# Side-chain swaps in a minibinder against a Streptomyces methyltransferase

The target is methylated-DNA--protein-cysteine methyltransferase from Streptomyces.

Target sequence: MPENPTARFWWTVRDAPIGPLLLAATTTGLVTVAFHAAEPTVSRTLRRLAERLRAQPVALRERPAGPGDKDCQGAAGEPGARAAGETGAGAGAVDDDGAVEVLRRTSRELDSYFAGTLREFSVPLDWSLLSDFHSRVLSTLARTVAYGRVTGYQDLARAVGEPGAARAVGVAMGANPLPVVVPCHRVVESDGGIGGFSGGLETKRSLLALEGVLPPPLFE

Starting binder sequence: MEEEFRKALVKEASSLRKEYEKSGGDFEKIIPDMYKDNLDGLIKHLKWMLKMTENPEGYTEETKKEMKKIRKKIKEFIEFLERRKKQ

A model of the two together, with the target as the first chain:
């Protein structure tokens, strides 16, 4: 009588210099970073994620010290899945314990990134919210445009083998569910214009200033 | 360019005018601490603000008038900094 339990994704909200961020992970990896993570945005984002992933949200909880705590809500994933994916050896998949570890590792890497000491994120990513084209564009961006560097929309289109697709690249930037970690803020216009950004251009400027590309505001 | 970002730049430039007025019209007193040993960097920052605000499209007529005054003050600050570098 195997029940086919509803799939799960794990989430947390953490502070950052650009405001609070919602982080979400599946057993495959980090699946969402969302800006401005206060209500009602958190609830709206979780509802959209639940629909798109066909999965139920499970909030990451800090465990109290000691045995017999009240335990996590709704995160009873299959016990056996944890053993197979504990290290992600060769497969890249993450089990329930690994999904929580992805969130905690992402939080630590974000702390280092905003402190200016981390230049490359290493957490496994879940690309399932993206079309094949969008995931190809975004993975190429992440691989080829390093911290403190920028590229243009047309240059990125050429890098993915689609030299006429600068507009489609712009659409892919707007569809990025993993901003900051997948660095769409590093894509700018060829004339030096800052371009668009789903988190707003003040956030894009802040990220680029952190990376040494743009000046920070004169009077903070 | 996104209107919210343009508004943020206008606000930043307006803060420069406010600081200038609070100082009694003294550009030396409003050099941000992060630029006290890097006047070339401040000049580049101010020139970047001029570039990002050069297109008035999308501004109200009131904002266009304010932007002309703000941009003039930025240019005056650049000129002051260029002369100060020669001291």
């Amino acid at each position: 009588m195997p029940e086919n339990p509803t799939a799960r994704f794990w989430w947390t909200v953490r502070d950052a210099p650009i405001g609070p961020l919602l982080l979400a992970a599946t057993t495959t990896g980090l699946v969402t970073v969302a800006f401005h993570a206060a209500e009602p945005t958190v609830s709206r984002t979780l509802r959209r994620l639940a629909e798109r992933l066909r999965a139920q949200p499970v909030a990451l909880r800090e465990r109290p010290a000691g045995p017999g705590d009240k335990d996590c809500q709704g995160a009873a994933g299959e016990p056996g899945a944890r053993a197979a994916g504990e290290t992600g050896a060769g497969a890249g998949a993450v089990d329930d314990d690994g999904a929580v570890e992805v969130l905690r590792r992402t939080s630590r890497e974000l702390d280092s990134y905003f402190a200016g000491t981390l230049r490359e994120f290493s957490v496994p990513l879940d690309w399932s919210l993206l079309s094949d084209f969008h995931s190809r564009v975004l993975s190429t961006l992440a691989r080829t445009v390093a911290y403190g560097r920028v590229t243009g929309y047309q240059d990125l289109a050429r890098a993915v083998g689609e030299p006429g697709a600068a507009r489609a690249v712009g659409v892919a930037m707007g569809a990025n569910p993993l901003p900051v970690v997948v660095p769409c803020h590093r894509v700018v216009e060829s004339d030096g214009g800052i371009g668009g950004f789903s988190g707003g251009l003040e956030t894009k400027r802040s990220l680029l200033a952190l990376e040494g590309v743009l000046p920070p505001p004169l009077f903070e | 360019m996104e209107e919210e970002f343009r508004k943020a730049l206008v606000k930043e430039a307006s803060s420069l005018r406010k600081e200038y007025e609070k100082s009694g019209g003294d550009f030396e007193k409003i050099i941000p601490d992060m630029y006290k040993d890097n006047l070339d960097g401040l000049i580049k920052h101010l020139k970047w603000m001029l570039k990002m605000t050069e297109n008035p499209e999308g501004y109200t007529e009131e904002t266009k008038k304010e932007m002309k005054k703000i941009r003039k003050k930025i240019k005056e600050f650049i000129e002051f900094l260029e002369r100060r570098k020669k001291q």

All structures and binding outcomes here are computed predictions, and none is measured in an assay.

## Glu4 to Leu, Leu16 to Asn and Leu46 to Phe

Q: How does the starting binder respond to these swaps, two in helix 1 and one in helix 2?

A: Predicted affinity decreases sharply. Originally, Leu16 rests against the target's Phe219, while Glu4 and Leu46 only graze the target's Glu202 and Leu218, respectively. The mutant cannot be placed reliably. Polar asparagine may suit Phe219 poorly, but no swap can be blamed individually. The start remains the running best.

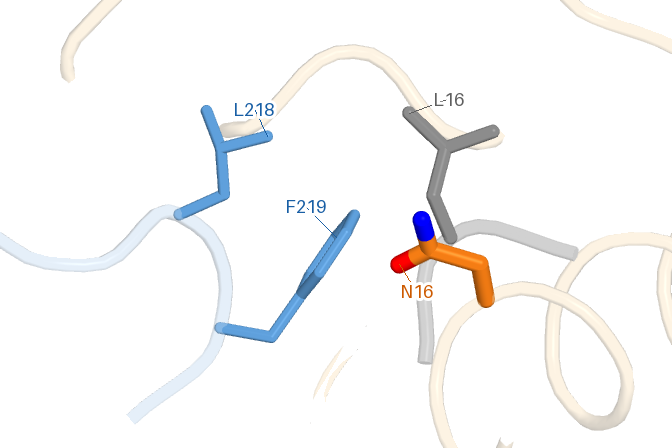
Leu16 to Asn is overlaid on the earlier pose near Leu218 and Phe219, with the old side chain gray, the new one orange and these target residues blue. In every panel, a dashed line is a polar contact in that particular model; the discussion ignores those that don't recur across predictions.

## Glu2 to Met, Phe5 to Lys and Leu42 to Trp

Q: What follows from changing the binder's opening loop and both helices together?

A: The combination is predicted to be deleterious and is dropped. Beforehand, Glu2 hydrogen-bonds to the backbone of target Leu201, Phe5 lies against target Ile194, Leu201 and Arg205, and Leu42 skims target Leu218. The new binding mode is uncertain. Lysine may disturb a largely nonpolar contact, though either other swap could contribute.

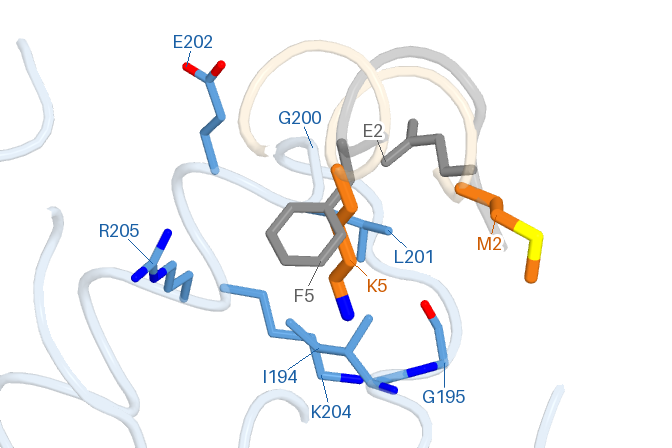
Phe5 to Lys and Glu2 to Met are overlaid on the earlier pose near target Ile194, Leu201 and Arg205.

## Ala8 to Met

Q: What does a longer side chain do at this helix 1 position?

A: Predicted affinity increases greatly, and this mutant becomes the running best. Alanine meets only the target's Glu202, whereas methionine also reaches Arg205, plausibly covering the hydrocarbon stems of both charged residues. Elsewhere, binder Met34 gains target Leu218, while binder Glu2 and Phe5 ease away from target Leu201, and Phe5 also from Arg205.

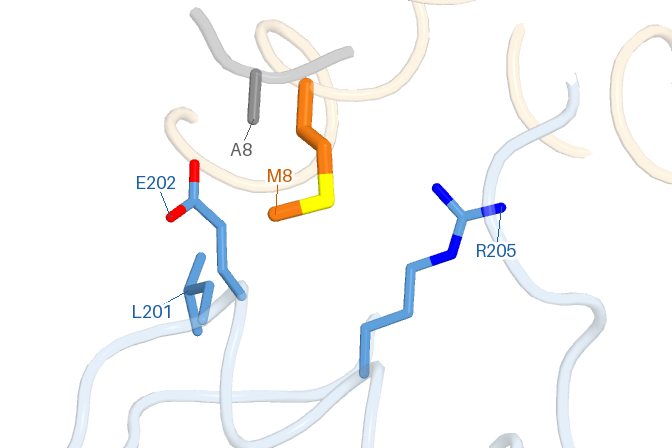
Ala8 to Met is shown with target Leu201, Glu202 and Arg205.

## Ile30 to Pro

Q: How does proline fare in the loop between the binder's helices?

A: It is predicted to be highly damaging. Ile30 has only marginal contact with target Phe219, and the mutant has no dependable placement, so contacts do not explain the result. Proline's restricted backbone might distort the loop.

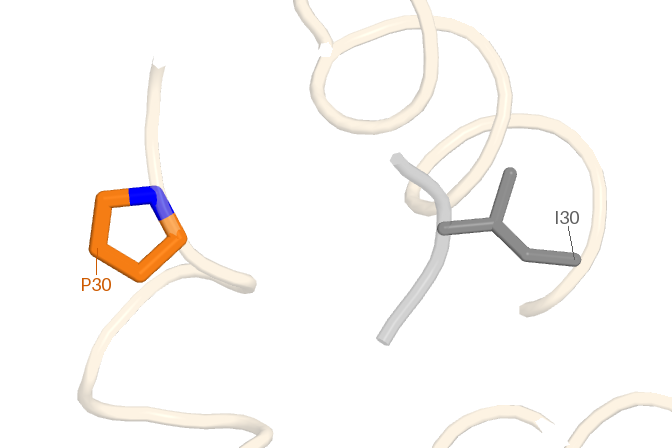
Ile30 to Pro is overlaid on the earlier pose, with no target residue close enough to draw.

## Trp48 to Phe

Q: What happens with a smaller aromatic ring in helix 2?

A: This mutant is far inferior by the score. Trp48 spans the target's Arg205, Leu214 and Pro215, and with phenylalanine the complex is unresolved. Aromatic character alone seems insufficient, perhaps because only tryptophan's double ring is broad enough.

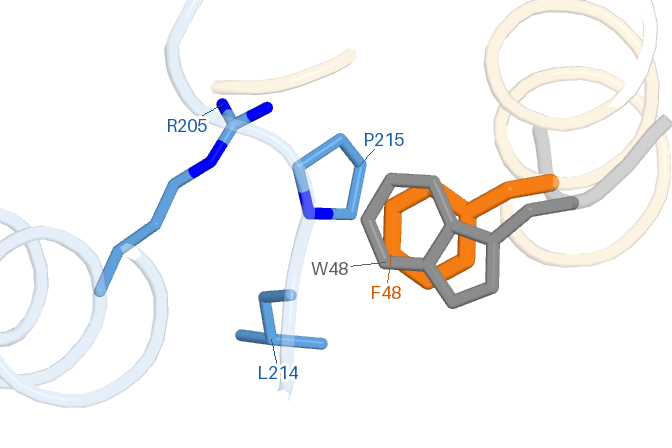
Trp48 to Phe appears beside target Arg205, Leu214 and Pro215.

## Glu2 to Ser, Ser15 to Asp and Leu16 to Ile

Q: What comes of one swap in the opening loop and two in helix 1?

A: Together they are predicted to be beneficial, and all three join Met8 in the running best. Asp15 sits against target Phe219, which serine only brushed. Ile16 keeps leucine's contact with Phe219 and adds target Leu218. Ser2 gives up glutamate's contact with target Gly195, and binder Phe5 regains target Leu201. Fuller coverage of these nonpolar side chains may help, but the credit belongs to the set.

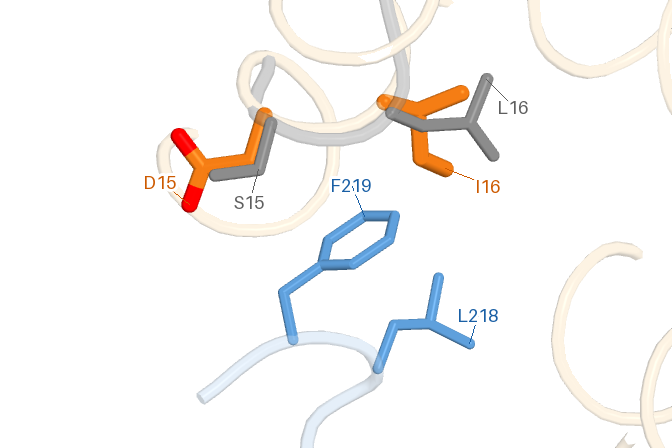
Leu16 to Ile and Ser15 to Asp are shown with target Leu218 and Phe219.

## Met49 to Leu

Q: How does a branched side chain compare at this helix 2 position?

A: Leucine is superior by the score and is carried into the running best. Methionine presses against target Leu218, whereas leucine hardly reaches it, so the contacts do not account for the gain. Leucine may instead steady the binder's own fold.

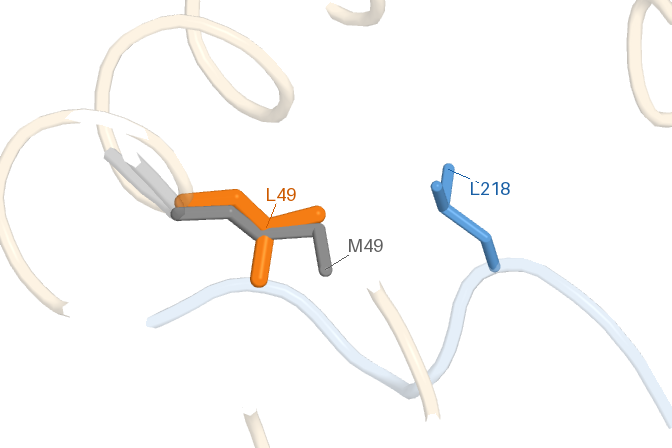
Met49 to Leu appears beside target Leu218.

## Ile16 to Phe, Met34 to Tyr and Trp48 to Gly

Q: What if helix 1 and the central loop gain rings while helix 2 gives one up?

A: Predicted affinity decreases steeply. In the running best, Ile16 meets target Leu218 and Phe219, Met34 meets target Pro216 and Leu218, and Trp48 covers target Arg205, Leu214 and Pro215. No trustworthy arrangement emerges for the mutant. Given the phenylalanine result at position 48, removing tryptophan could suffice, although the swaps are not separated.

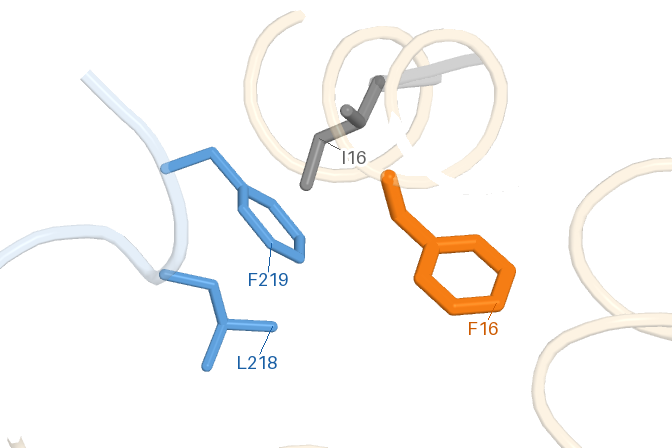
Ile16 to Phe is shown with target Leu218 and Phe219.

## Leu9 to Arg, Met34 to Gln and Leu42 to Gln

Q: What is the effect of polar residues in helix 1, the central loop and helix 2?

A: The trio is predicted to be strongly deleterious. Met34 lies against target Pro216 and Leu218, while Leu9 and Leu42 make only glancing contact with target Arg205 and Leu218, respectively. The new contacts cannot be assigned. Losing nonpolar side chains might weaken the interface, the binder's core or both.

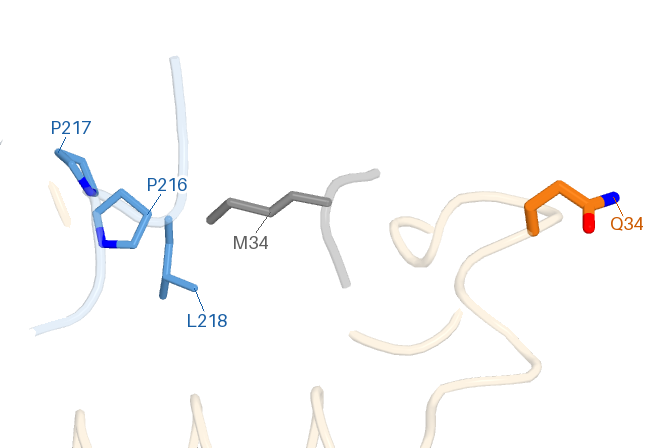
Met34 to Gln is overlaid on the earlier pose near target Pro216, Pro217 and Leu218.

## Pro32 to Met

Q: How does the central loop respond to exchanging its proline?

A: The swap is predicted to be severely damaging. Pro32 nestles against target Leu218, and with methionine the binder's position becomes unclear. Both residues are nonpolar, so proline's compact shape or its hold on the backbone may be what matters.

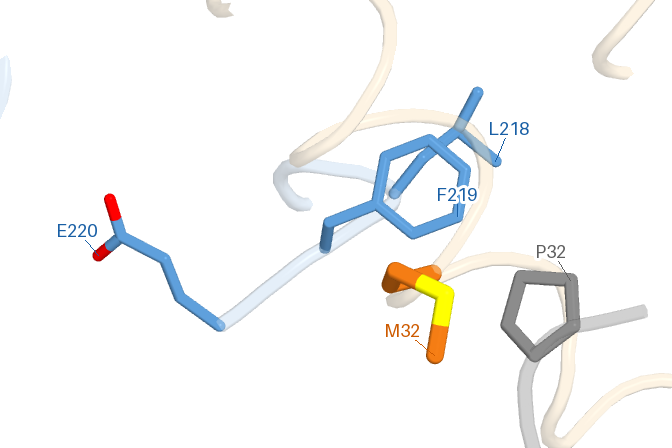
Pro32 to Met is overlaid on the earlier pose near target Leu218, Phe219 and Glu220.

## Ile16 to Leu

Q: What happens when this helix 1 position returns to its starting residue?

A: The change is predicted to be neutral, and the running best keeps isoleucine. Leucine retains target Phe219 but loses Leu218, and binder Asp15 slips off Phe219. Those contacts appear dispensable here, which cautions against crediting Ile16 alone for the earlier three-swap gain.

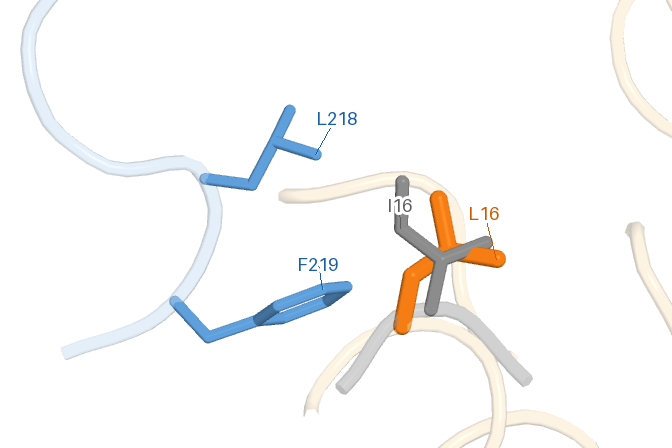
Ile16 to Leu appears beside target Leu218 and Phe219.

## Leu42 to Tyr

Q: How does an aromatic side chain fare at this helix 2 position?

A: By the score, it is far inferior. Leu42 scarcely meets target Leu218 and the mutant cannot be positioned with confidence, so contacts offer little explanation. Leucine may support the binder's fold, a reading consistent with the poorer combinations containing tryptophan or glutamine here.

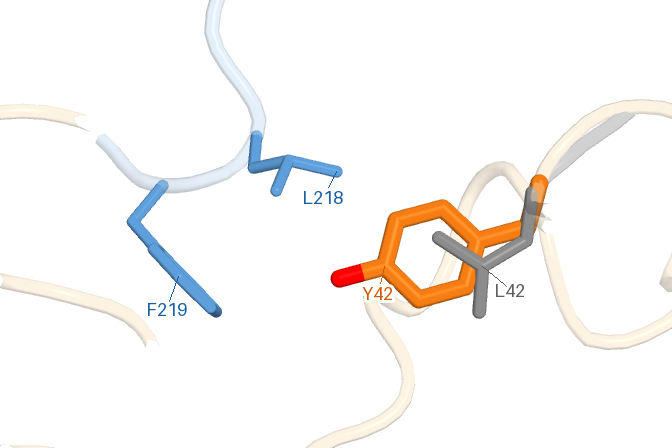
Leu42 to Tyr is overlaid on the earlier pose near target Leu218 and Phe219.

## Trp48 to Leu

Q: What does an aliphatic residue do in place of this helix 2 tryptophan?

A: A large decrease in predicted affinity follows. Leucine keeps target Pro215 but loses tryptophan's contacts with target Arg205 and Leu214. Alongside the phenylalanine and glycine mutants, this suggests that the site needs breadth as well as hydrophobicity.

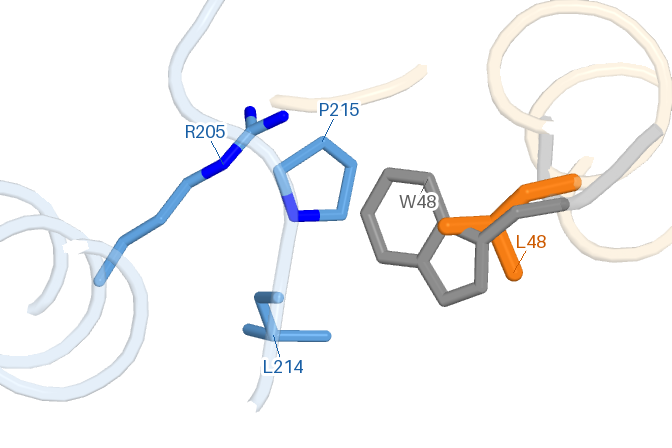
Trp48 to Leu is shown with target Arg205, Leu214 and Pro215.

## Glu12 to Asp, Asp15 to Lys and His45 to Asn

Q: What results from exchanging polar residues across both helices?

A: The set is predicted to be very damaging. Asp12 preserves the salt bridge to target Arg205 but loses glutamate's contacts with target Pro217 and Leu218, including a hydrogen bond to the Leu218 backbone. Lys15 still meets target Phe219. Asn45 keeps target Pro215 and Leu218 and adds a hydrogen bond to the backbone of target Pro216.

Elsewhere, binder Met34 loses Leu218, while binder Met8, Pro32 and Leu46 gain Arg205, Phe219 and Leu218, respectively. Aspartate's shorter reach may outweigh these additions, but it is not tested alone.

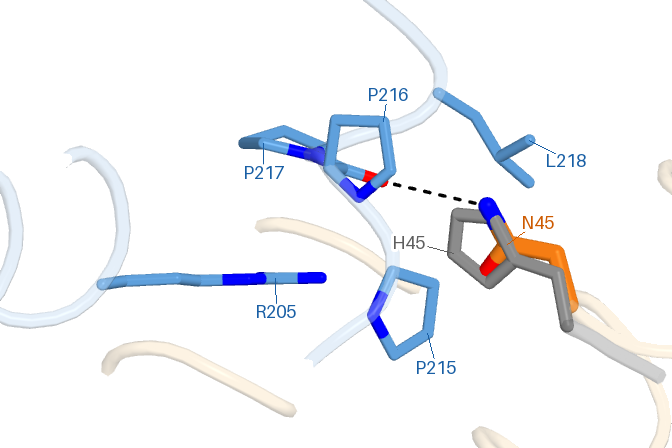
His45 to Asn appears with target Pro215, Pro216 and Leu218.

## Glu4 to Tyr

Q: What does a ring do near the beginning of helix 1?

A: Predicted affinity decreases. Glu4 leans on target Leu201, tyrosine only grazes it, and binder Phe5 loses that contact too. The bulkier ring may keep this end of the helix from settling against the target.

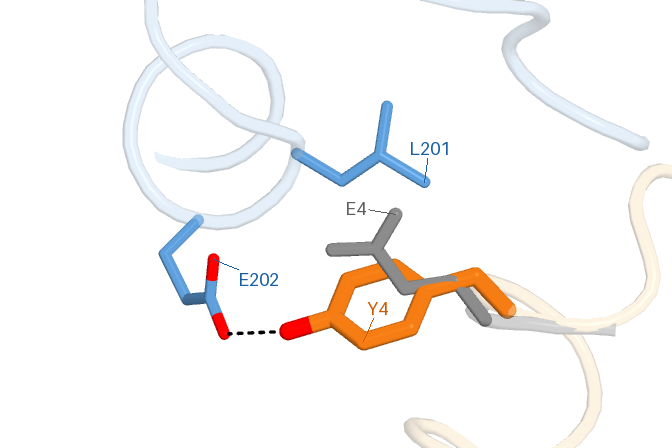
Glu4 to Tyr is shown with target Leu201 and Glu202.

## Glu12 to Arg

Q: What follows from reversing this charge in helix 1?

A: The reversal is predicted to be highly deleterious. Glu12 pairs with target Arg205, lies against target Pro217 and Leu218, and hydrogen-bonds to the Leu218 backbone. The mutant yields no reliable complex. Arginine probably repels Arg205 and cannot replace glutamate as a hydrogen-bond acceptor.

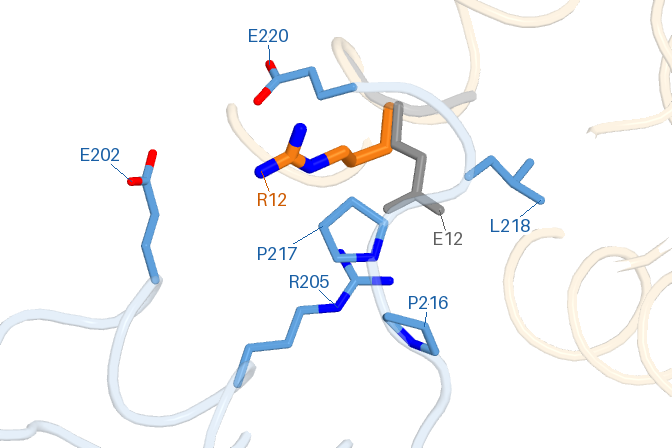
Glu12 to Arg is overlaid on the earlier pose near target Arg205, Pro217 and Leu218.

## The overall best design

The overall best carries Glu2 to Ser, Ala8 to Met, Ser15 to Asp, Leu16 to Ile and Met49 to Leu. It is far superior to the start by the score, and its interface is predicted with confidence.

Final sequence: MSEEFRKMLVKEASDIRKEYEKSGGDFEKIIPDMYKDNLDGLIKHLKWLLKMTENPEGYTEETKKEMKKIRKKIKEFIEFLERRKKQ

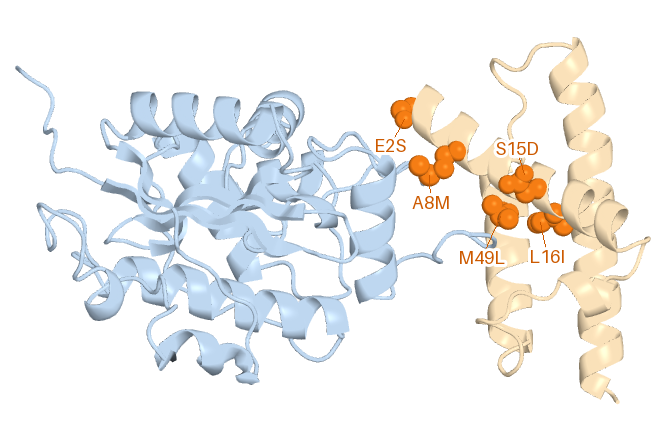
The whole final complex shows the target in pale blue and the binder in pale orange, with side chains that differ from the start as orange spheres.

## What this target wants from a binder

The predictions favor largely nonpolar coverage of the target's loop from Leu214 to Phe219, together with a negative charge facing its Arg205. On the binder, that means a broad tryptophan at 48 and a glutamate at 12, long enough to reach both Arg205 and the Leu218 backbone. Binder Pro32, Met34, Tyr35 and His45 surround target Leu218, and either isoleucine or leucine at 16 serves against target Phe219.

Near the target's Leu201 and Glu202, the predictions favor methionine over alanine at binder position 8, with Glu4 and Phe5 retained. They also favor binder Ile30, Leu42 and Leu49, despite little direct contact.

The swaps to avoid, on these predictions, are shrinking Trp48, reversing Glu12's charge, adding proline at 30, replacing Pro32 with methionine, and placing tyrosine at 4 or 42.